# Fitting a minibinder to the strand and helices of AP-5 sigma-1

The surface covered by this binder had two main parts: a strand with backbone groups available for pairing, and neighbouring helices that mixed leucines and alanines with charged side chains. It belonged to AP-5 complex subunit sigma-1 from Heteroscleromorpha.

Target sequence: MVFAFLCHSVTGTPCRILYSAVFGDDLSMETDHDSTQKGQRTTRKEQLLQVSCRVQSEYGFRTAVKDRVHRSSEDTSNDHRFQPEKGFFRLYPGDPFLSAKAVVWSVIEECAYVMICELDENRLLAEIVLAVITRLIRDHVTSLEQKNAEILLKAEKTAAILHHFLPCGQLVFMNHRLIAQNERHLERTLATK

Starting minibinder, 63 residues: GLRIEREIDEDDEYAFNELRIRRGSRRVTIYGPPYRAPEISEEEFEEVIDVLERFARRLYGSQ

The predicted pose of the binder on its target:
């Protein structure tokens, strides 16, 4: 199960979450009865920001390494700007969630697309679904150079994409034909007011 | 049936507005744009939340 989806900028300090959806409850083996009584637990918003900052750091490290290699080799590749930078890391219990999570992320054109998964989820399937969702957001939401504003203003389109391609946080394998069928359903949803 | 709850924290610069969507055992919390995002006006922020709630009612209410 996917615990949450994030879309955030990788520029600025702190980076800024542009869209998020939470599908899971983040329960531990301990009995969790009343979140208001825990007082010392970070809020959901703070937890999501910690993940986005970690992704920003991972991305920043990779671009710094690439800049060094690029500078020393005199190799200029225009393709790296338009190809997603991708990664994966794990979160230990308590940091920041009660249970362990697996984070799959992708950055393209200074925008990060992130799935926070329960630890037992299929990583390869998560990466495939994240790539589809990222493409759909870029196709339907971020058509202009003002991508942050577009993501903020068109939140209902992102919600519709996730409804069809990540229904309630469930990863479903889709071949090319099923993806195309779901895209037709999505387009009907987006056309209806 | 469908329950949609909306909470807005206007006092926090990076506070997200919550749209909690519940129908039976299905549960999604969508966080809207930050209250004071510099890319959008306060009027645009309110409109986005209203549109998102309307879409949520359609997406989850008809099924």
């Amino acid at each position: 199960m996917v615990f949450a989806f994030l879309c955030h900028s990788v520029t600025g300090t702190p980076c800024r979450i542009l869209y998020s959806a939470v599908f899971g409850d983040d329960l531990s083996m301990e009995t969790d009865h009343d979140s208001t009584q825990k007082g010392q637990r970070t809020t959901r918003k703070e937890q999501l920001l910690q993940v986005s900052c970690r992704v920003q750091s991972e991305y920043g490290f990779r671009t710094a390494v690439k800049d060094r290699v690029h500078r020393s080799s005199e190799d200029t590749s225009n393709d790296h700007r338009f190809q997603p930078e991708k990664g994966f890391f794990r979160l230990y219990p308590g940091d920041p969630f009660l249970s362990a999570k697996a984070v799959v992320w992708s950055v393209i054109e200074e925008c990060a697309y992130v799935m926070i998964c329960e630890l037992d989820e299929n990583r390869l399937l998560a990466e495939i679904v994240l790539a589809v969702i990222t493409r759909l957001i870029r196709d339907h939401v971020t058509s202009l150079e003002q991508k942050n504003a577009e993501i903020l203003l068109k939140a209902e389109k992102t919600a519709a994409i996730l409804h069809h391609f990540l229904p309630c946080g469930q990863l479903v394998f889709m071949n090319h034909r099923l993806i195309a069928q779901n895209e037709r359903h999505l387009e009907r949803t987006l056309a209806t007011k | 049936g469908l329950r949609i709850e909306r909470e807005i924290d206007e006092d926090d610069e990076y506070a997200f507005n919550e749209l909690r969507i519940r129908r039976g055992s299905r549960r999604v919390t969508i966080y809207g744009p930050p209250y004071r995002a510099p890319e959008i006006s306060e009027e645009e922020f309110e409109e986005v939340i209203d549109v998102l709630e309307r879409f949520a009612r359609r997406l989850y209410g008809s099924q």

All structures and binding outcomes here were computed, and none was measured.

In the starting model, the binder's third strand paired with the target's strand, T29 forming a backbone hydrogen bond with target V22, and Y31 with target S20. The following loop crossed target R16, L152 and L153, and the binder's helix ran past target E156 toward H163. A script chose each round's substitutions and applied them to the baseline, the best design so far. Substitutions always refer to the binder.

## The binder's helix and pairing strand

Round 1 combined D9G, L52M and F55W, and the result was a large predicted loss. In the binder's helix, L52 had rested against target A155 and E156, with F55 also against E156, while the loop residue D9 had only grazed target K45. The model could not place the variant reliably, leaving no new contacts to interpret.

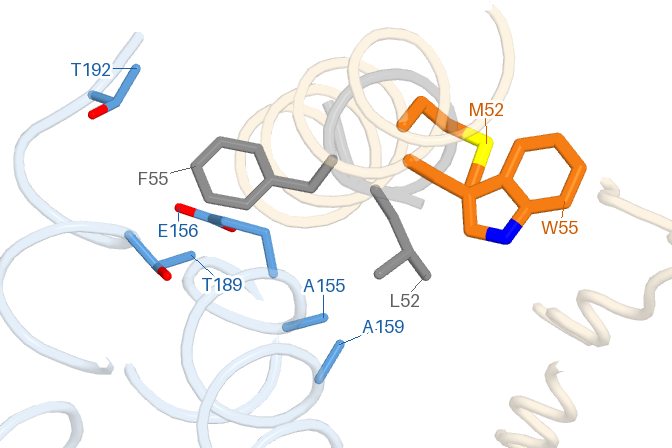
F55W and L52M overlaid on the baseline pose near target A155, E156 and T189, with old side chains in gray, new ones in orange and target residues in blue. Only one of the repeated predictions is pictured each time, with dashes for its possible hydrogen bonds; the text follows the consensus of the predictions, so the two can differ.

Round 2 tried F16Y, F55I and Y60G, which made the design far less likely to bind, by the model. Binder F16 had reached from a loop to target I17, and Y60 had lightly brushed target H163 and C168. No dependable complex emerged. Glycine and beta-branched isoleucine may have weakened the helix, though neither was tested alone.

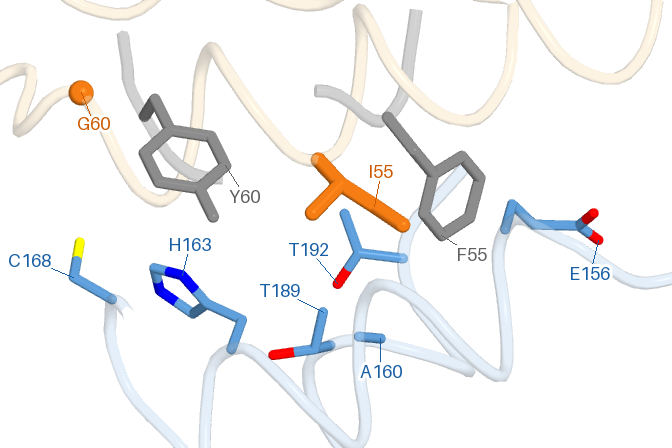
F55I and Y60G superimposed on the baseline pose, beside target E156, H163 and C168.

In round 3, Y31A, E44D and F55H brought a large predicted loss. Binder Y31 had lain across target S20, V22, R44, K45 and L48, while E44 had met target L153. Alanine cannot cover the area of an aromatic ring, making Y31A a plausible cause, but the variant's placement was uncertain and the helix had changed too.

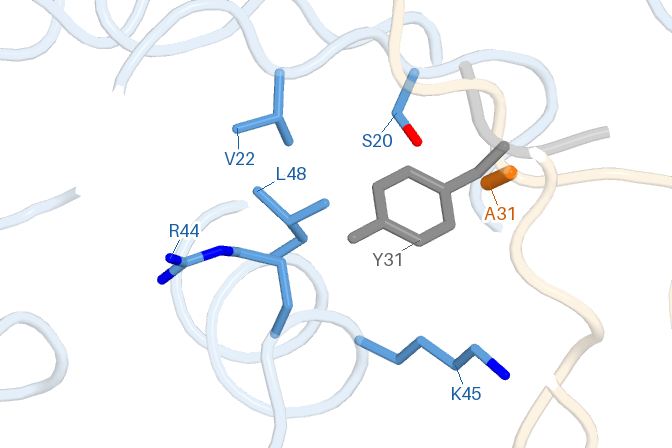
Y31A laid onto the baseline pose among target S20, V22, R44, K45 and L48.

## Where the strand turns into a loop

Round 4 made a single substitution, P33K, and the model judged binding far less likely. The proline had sat just beyond the binder's pairing strand, against target L152. With lysine there, no trustworthy arrangement was found. A flexible, charged side chain probably supplied neither the proline's backbone restraint nor its compact nonpolar surface.

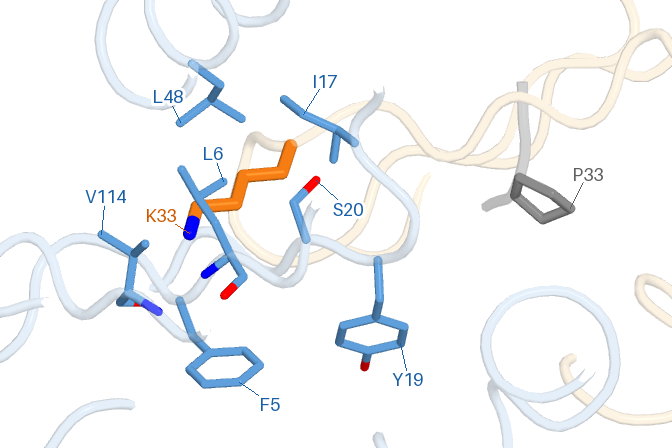
P33K overlaid on the baseline pose, with target I17, Y19, S20 and L48 among the residues drawn.

F16M, V28A and P33W followed in round 5, for a predicted loss. Binder W33 still met target L152, and M16 lay against target I17 and K45. However, A28 only skimmed target V22, where valine had reached F23 and C168. The binder shifted and picked up contacts with target V22 and A159, but lost others, including I30 against target Y19 and the backbone bond from Y31 to target S20. Disturbed strand pairing may explain the result. The starting design remained the baseline.

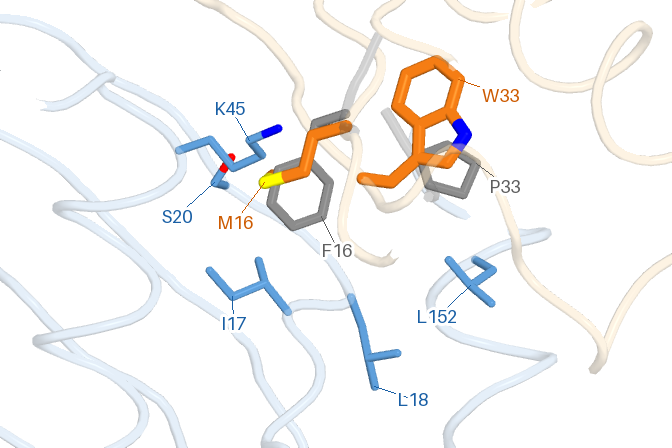
F16M and P33W with target I17, K45 and L152.

Round 6 introduced Y31F, G32L and E46R, yielding a predicted gain, and all three were carried forward. Binder F31 kept the backbone bond to target S20 and still covered V22 and R44, so the tyrosine hydroxyl appeared dispensable. L32 just reached target A155, where glycine had offered no steady contact, and binder I40 gained target A149. Position 46 had no lasting partner before or after. Extra nonpolar surface at the strand's end may have helped, but these modest changes did not single out a cause.

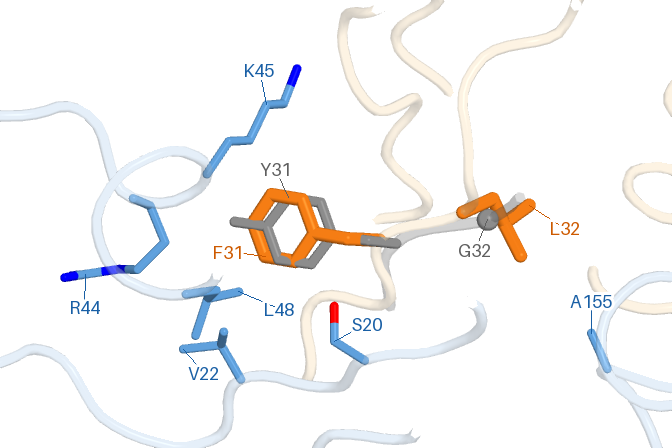
Y31F and G32L alongside target S20, V22, R44 and A155.

## The crossing loop and the strand's side chains

With T29K, E39K and R54M, round 7 produced a design far less likely to bind, by the model. Binder E39 had formed a salt bridge with target R16, hydrogen-bonded to N148 and leaned on A149 and L152. Lysine would put a positive charge beside that arginine. Repulsion was only a possible explanation, because the variant had no reliable placement and the strand-pairing T29 had also been replaced.

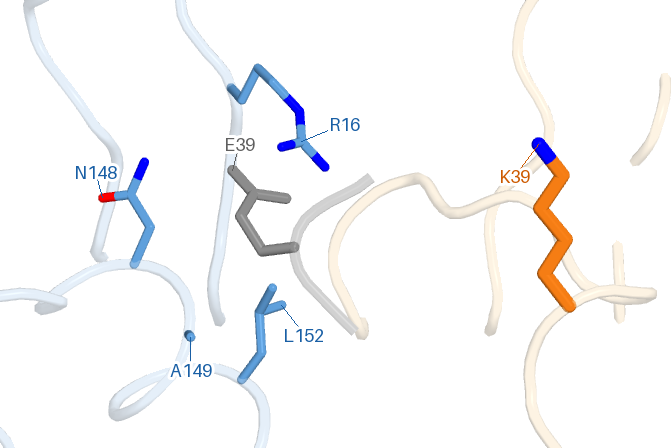
E39K superimposed on the baseline pose near target R16, N148, A149 and L152.

Round 8 tested F16L, A37S and E39S and gave a predicted loss. Binder L16 preserved the contacts with target I17 and K45 and added a backbone hydrogen bond to K45, while S37 stayed as peripheral as the alanine. The clearest difference was at S39, which gave up the salt bridge and hydrogen bond and scarcely reached the target. Binder I40 also left target A149, suggesting a less securely seated loop.

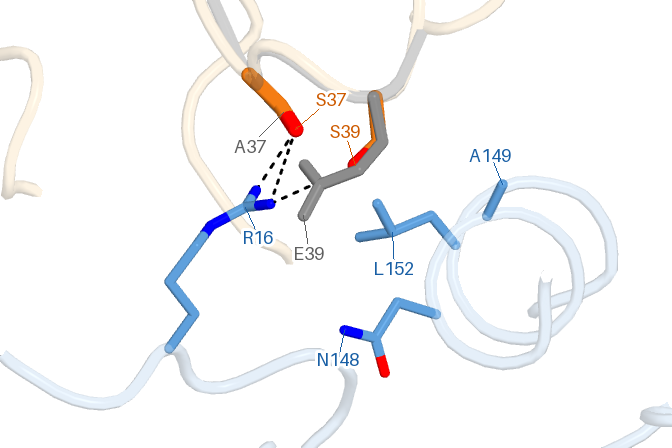
E39S and A37S beside target R16, N148, A149 and L152.

Round 9 brought together I30T, V51Y and F55N, and the predicted loss was large. Binder I30 had lain against target Y19, with V51 and F55 against E156. The new complex was too uncertain to read. Threonine and asparagine may have made these contacts too polar, or tyrosine may have crowded the helix.

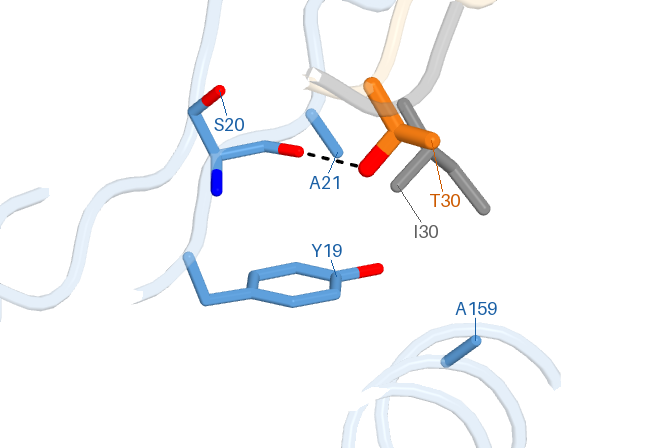
I30T with target Y19, S20, A21 and A159.

F16Y, F31K and I40E, in round 10, left predicted binding far less likely. Binder F31 had covered target V22 and R44, and I40 had nestled among target A149, L152 and L153. The model settled on no convincing complex. Lysine near the target's arginine and glutamate on its hydrophobic patch were both plausible liabilities.

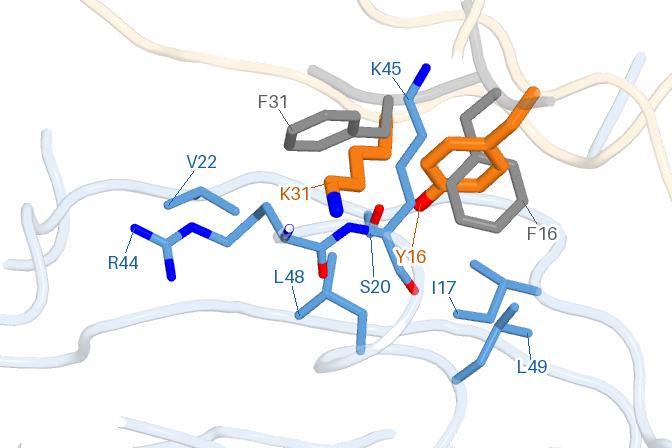
F31K and F16Y laid onto the baseline pose near target I17, V22, R44 and K45.

Round 11 isolated L32E, which caused a large predicted loss. Leucine had made only glancing contact with target A155, yet its replacement left the binder without a dependable position. That contact alone did not explain the effect. Perhaps the site was too sheltered from water to accommodate a charge.

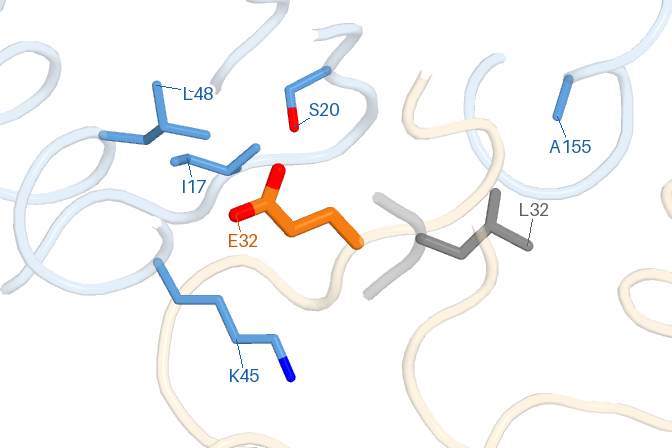
L32E overlaid on the baseline pose, with target I17, S20 and A155.

## The helix face and the loop beside target K45

Round 12 changed only F55M and made the design more likely to bind, by the model. Phenylalanine had rested on target E156; methionine kept that contact and extended to A160 and T189. Its flexible, unbranched side chain apparently fitted between the target's helices better than a rigid ring. Tryptophan, isoleucine, histidine and asparagine lack that combination of reach and flexibility, though each had been tried only alongside other substitutions. M55 joined the baseline.

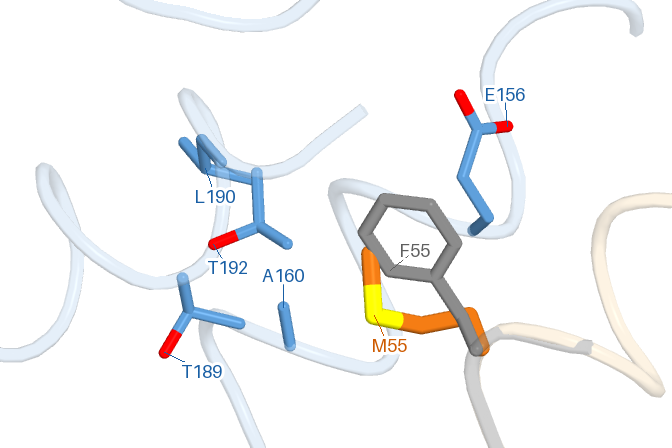
F55M among target E156, A160, T189 and T192.

In round 13, F16D, V51S and Y60Q led to a large predicted loss. Binder D16 still touched target K45, and S51 added a hydrogen bond to target E156. But Q60 lost the contact that tyrosine had by then made with target H163, and contacts with target C168, N148 and A149 disappeared elsewhere. A new hydrogen bond seemingly could not compensate for making these positions more polar.

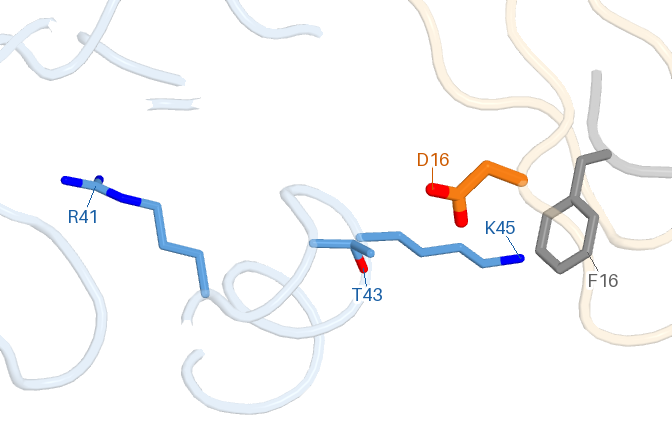
F16D near target R41, T43 and K45.

Round 14 combined F16L, P34N and V51A for a predicted gain, and the variant became the baseline. Binder F16 had been touching only target K45, whereas leucine also reached I17 and made a backbone hydrogen bond to K45. N34 came within grazing distance of target L152, and A51 drew back from E156. Along the binder's strand, F31 settled against target S20, and L32 against Y19 and L152.

This closer fit may have outweighed the loss of binder E39's salt bridge and hydrogen bond, and of V28's contact with target C168. F16L had also appeared in round 8's predicted loss, so it could not take the credit alone.

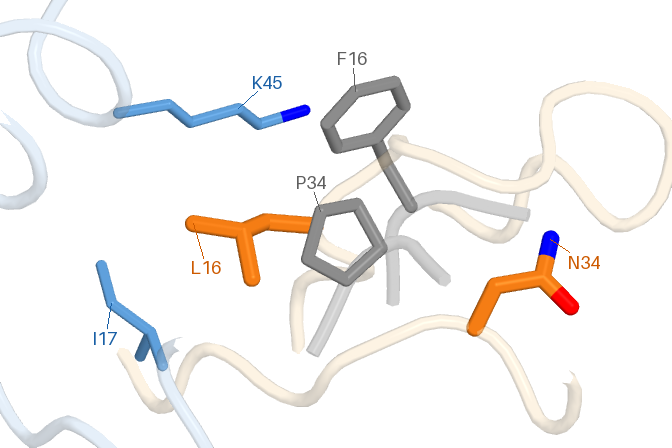
F16L and P34N with target I17 and K45, the previous binder laid onto the new pose.

Round 15 tried L16R, L32W and L52F, and the model rated the design far less likely to bind. Arginine at binder position 16 lost hold of target I17 and K45, possibly repelled by the lysine. W32 retained target A155 but lost Y19 and L152, and neighbouring F31 lost its backbone bond to target S20. Meanwhile, binder F52 spread across target Y19, A155, E156 and A159, and E39 recovered its salt bridge. Those additions apparently mattered less than the disruption of loop and strand.

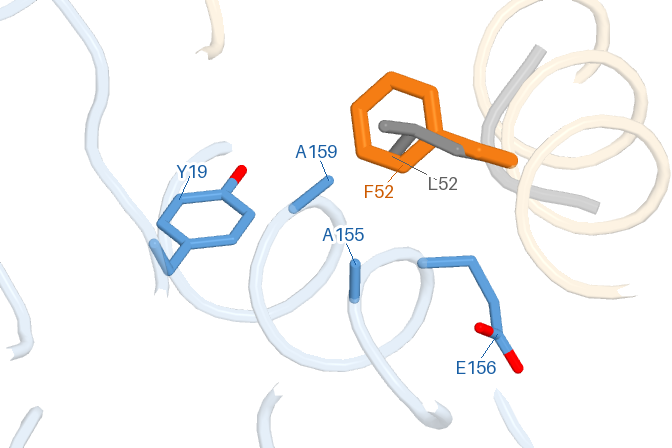
L52F with target Y19, A155, E156 and A159.

## The edges near target H163 and K45

E10L, V48A and L59N gave round 16 a predicted gain, and all were kept. Binder L59 had touched target A159, A160 and H163; asparagine retained only H163 but added a hydrogen bond to it involving the backbone. Binder A48 held target L153 while releasing L152, and position 10 stayed out of steady contact.

Elsewhere, binder E18 formed a salt bridge with target K45, and N34 a backbone hydrogen bond with target R16. Against that, binder R27 lost its salt bridge to target D25, and R36 approached the like-charged target R16. The new polar interactions may have tipped the balance, but no substitution was isolated.

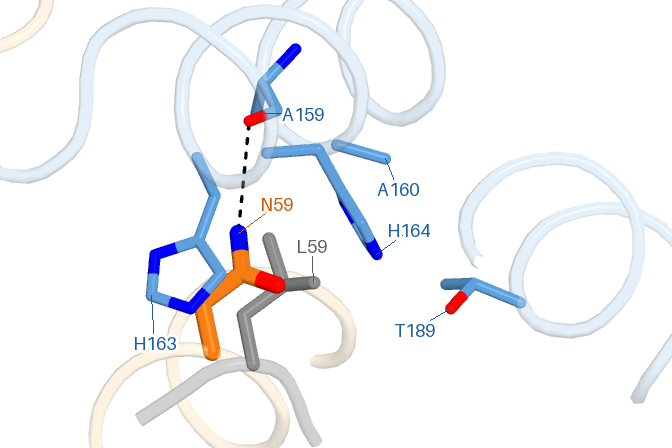
L59N beside target A159, A160 and H163.

Round 17 tested E18Y alone, with a large predicted loss. Glutamate, on the binder's second strand, had lain against target K45 and paired with its charge, while tyrosine found no steady partner. Binder L16, F31 and L32 also lost side-chain contacts with target I17, S20 and Y19, respectively, although R27 regained its salt bridge. The charge pair at K45 probably helped seat the neighbouring hydrophobic residues.

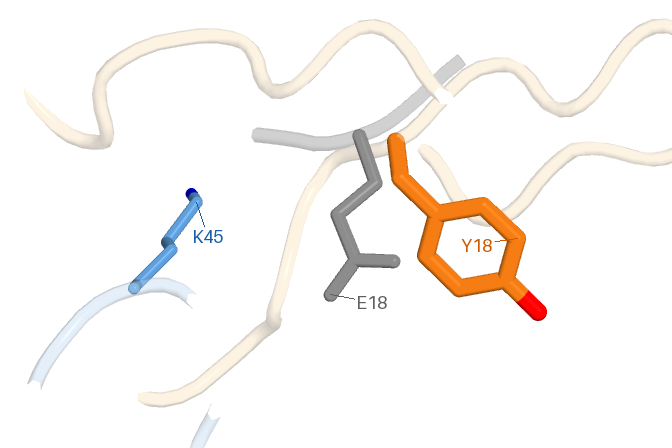
E18Y and target K45.

## What this surface asks of a binder

The best design came from round 16 and was far more likely to bind than the start, by the model. It carried E10L, F16L, Y31F, G32L, P34N, E46R, V48A, V51A, F55M and L59N.

Final sequence: GLRIEREIDLDDEYALNELRIRRGSRRVTIFLPNYRAPEISEEEFREAIDALERMARRNYGSQ

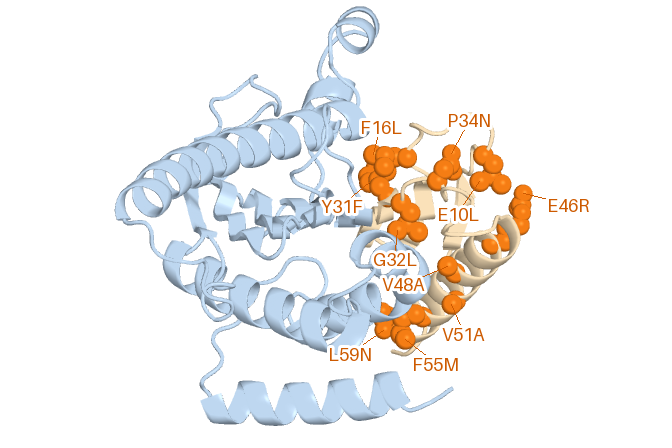
The whole final complex, with the target in pale blue, the binder in pale orange and side chains that differ from the start as orange spheres.

The predictions favored a binder that paired its backbone at positions 29 and 31 with target V22 and S20, then surrounded that pairing with nonpolar side chains. These included an aromatic ring at 31, isoleucine at 30 against target Y19, and leucine at 32 between target Y19, L152 and A155. Proline at 33 and isoleucine at 40 covered the patch around target L152.

Beside target I17 and K45, the favored design had leucine at 16 and glutamate at 18. On its helix, flexible methionine at 55 reached target A160 and T189, alanines sufficed at 48 and 51, and asparagine at 59 met target H163. Single substitutions gave the firmest support to binder E18, L32, P33 and M55; the other preferences rested on combined changes.

The predictions argued against glutamate at 32, lysine at 33 and trading away the acid at 18. More tentatively, they disfavored charges at 16, 31 and 40, and extra bulk that came at the expense of strand pairing.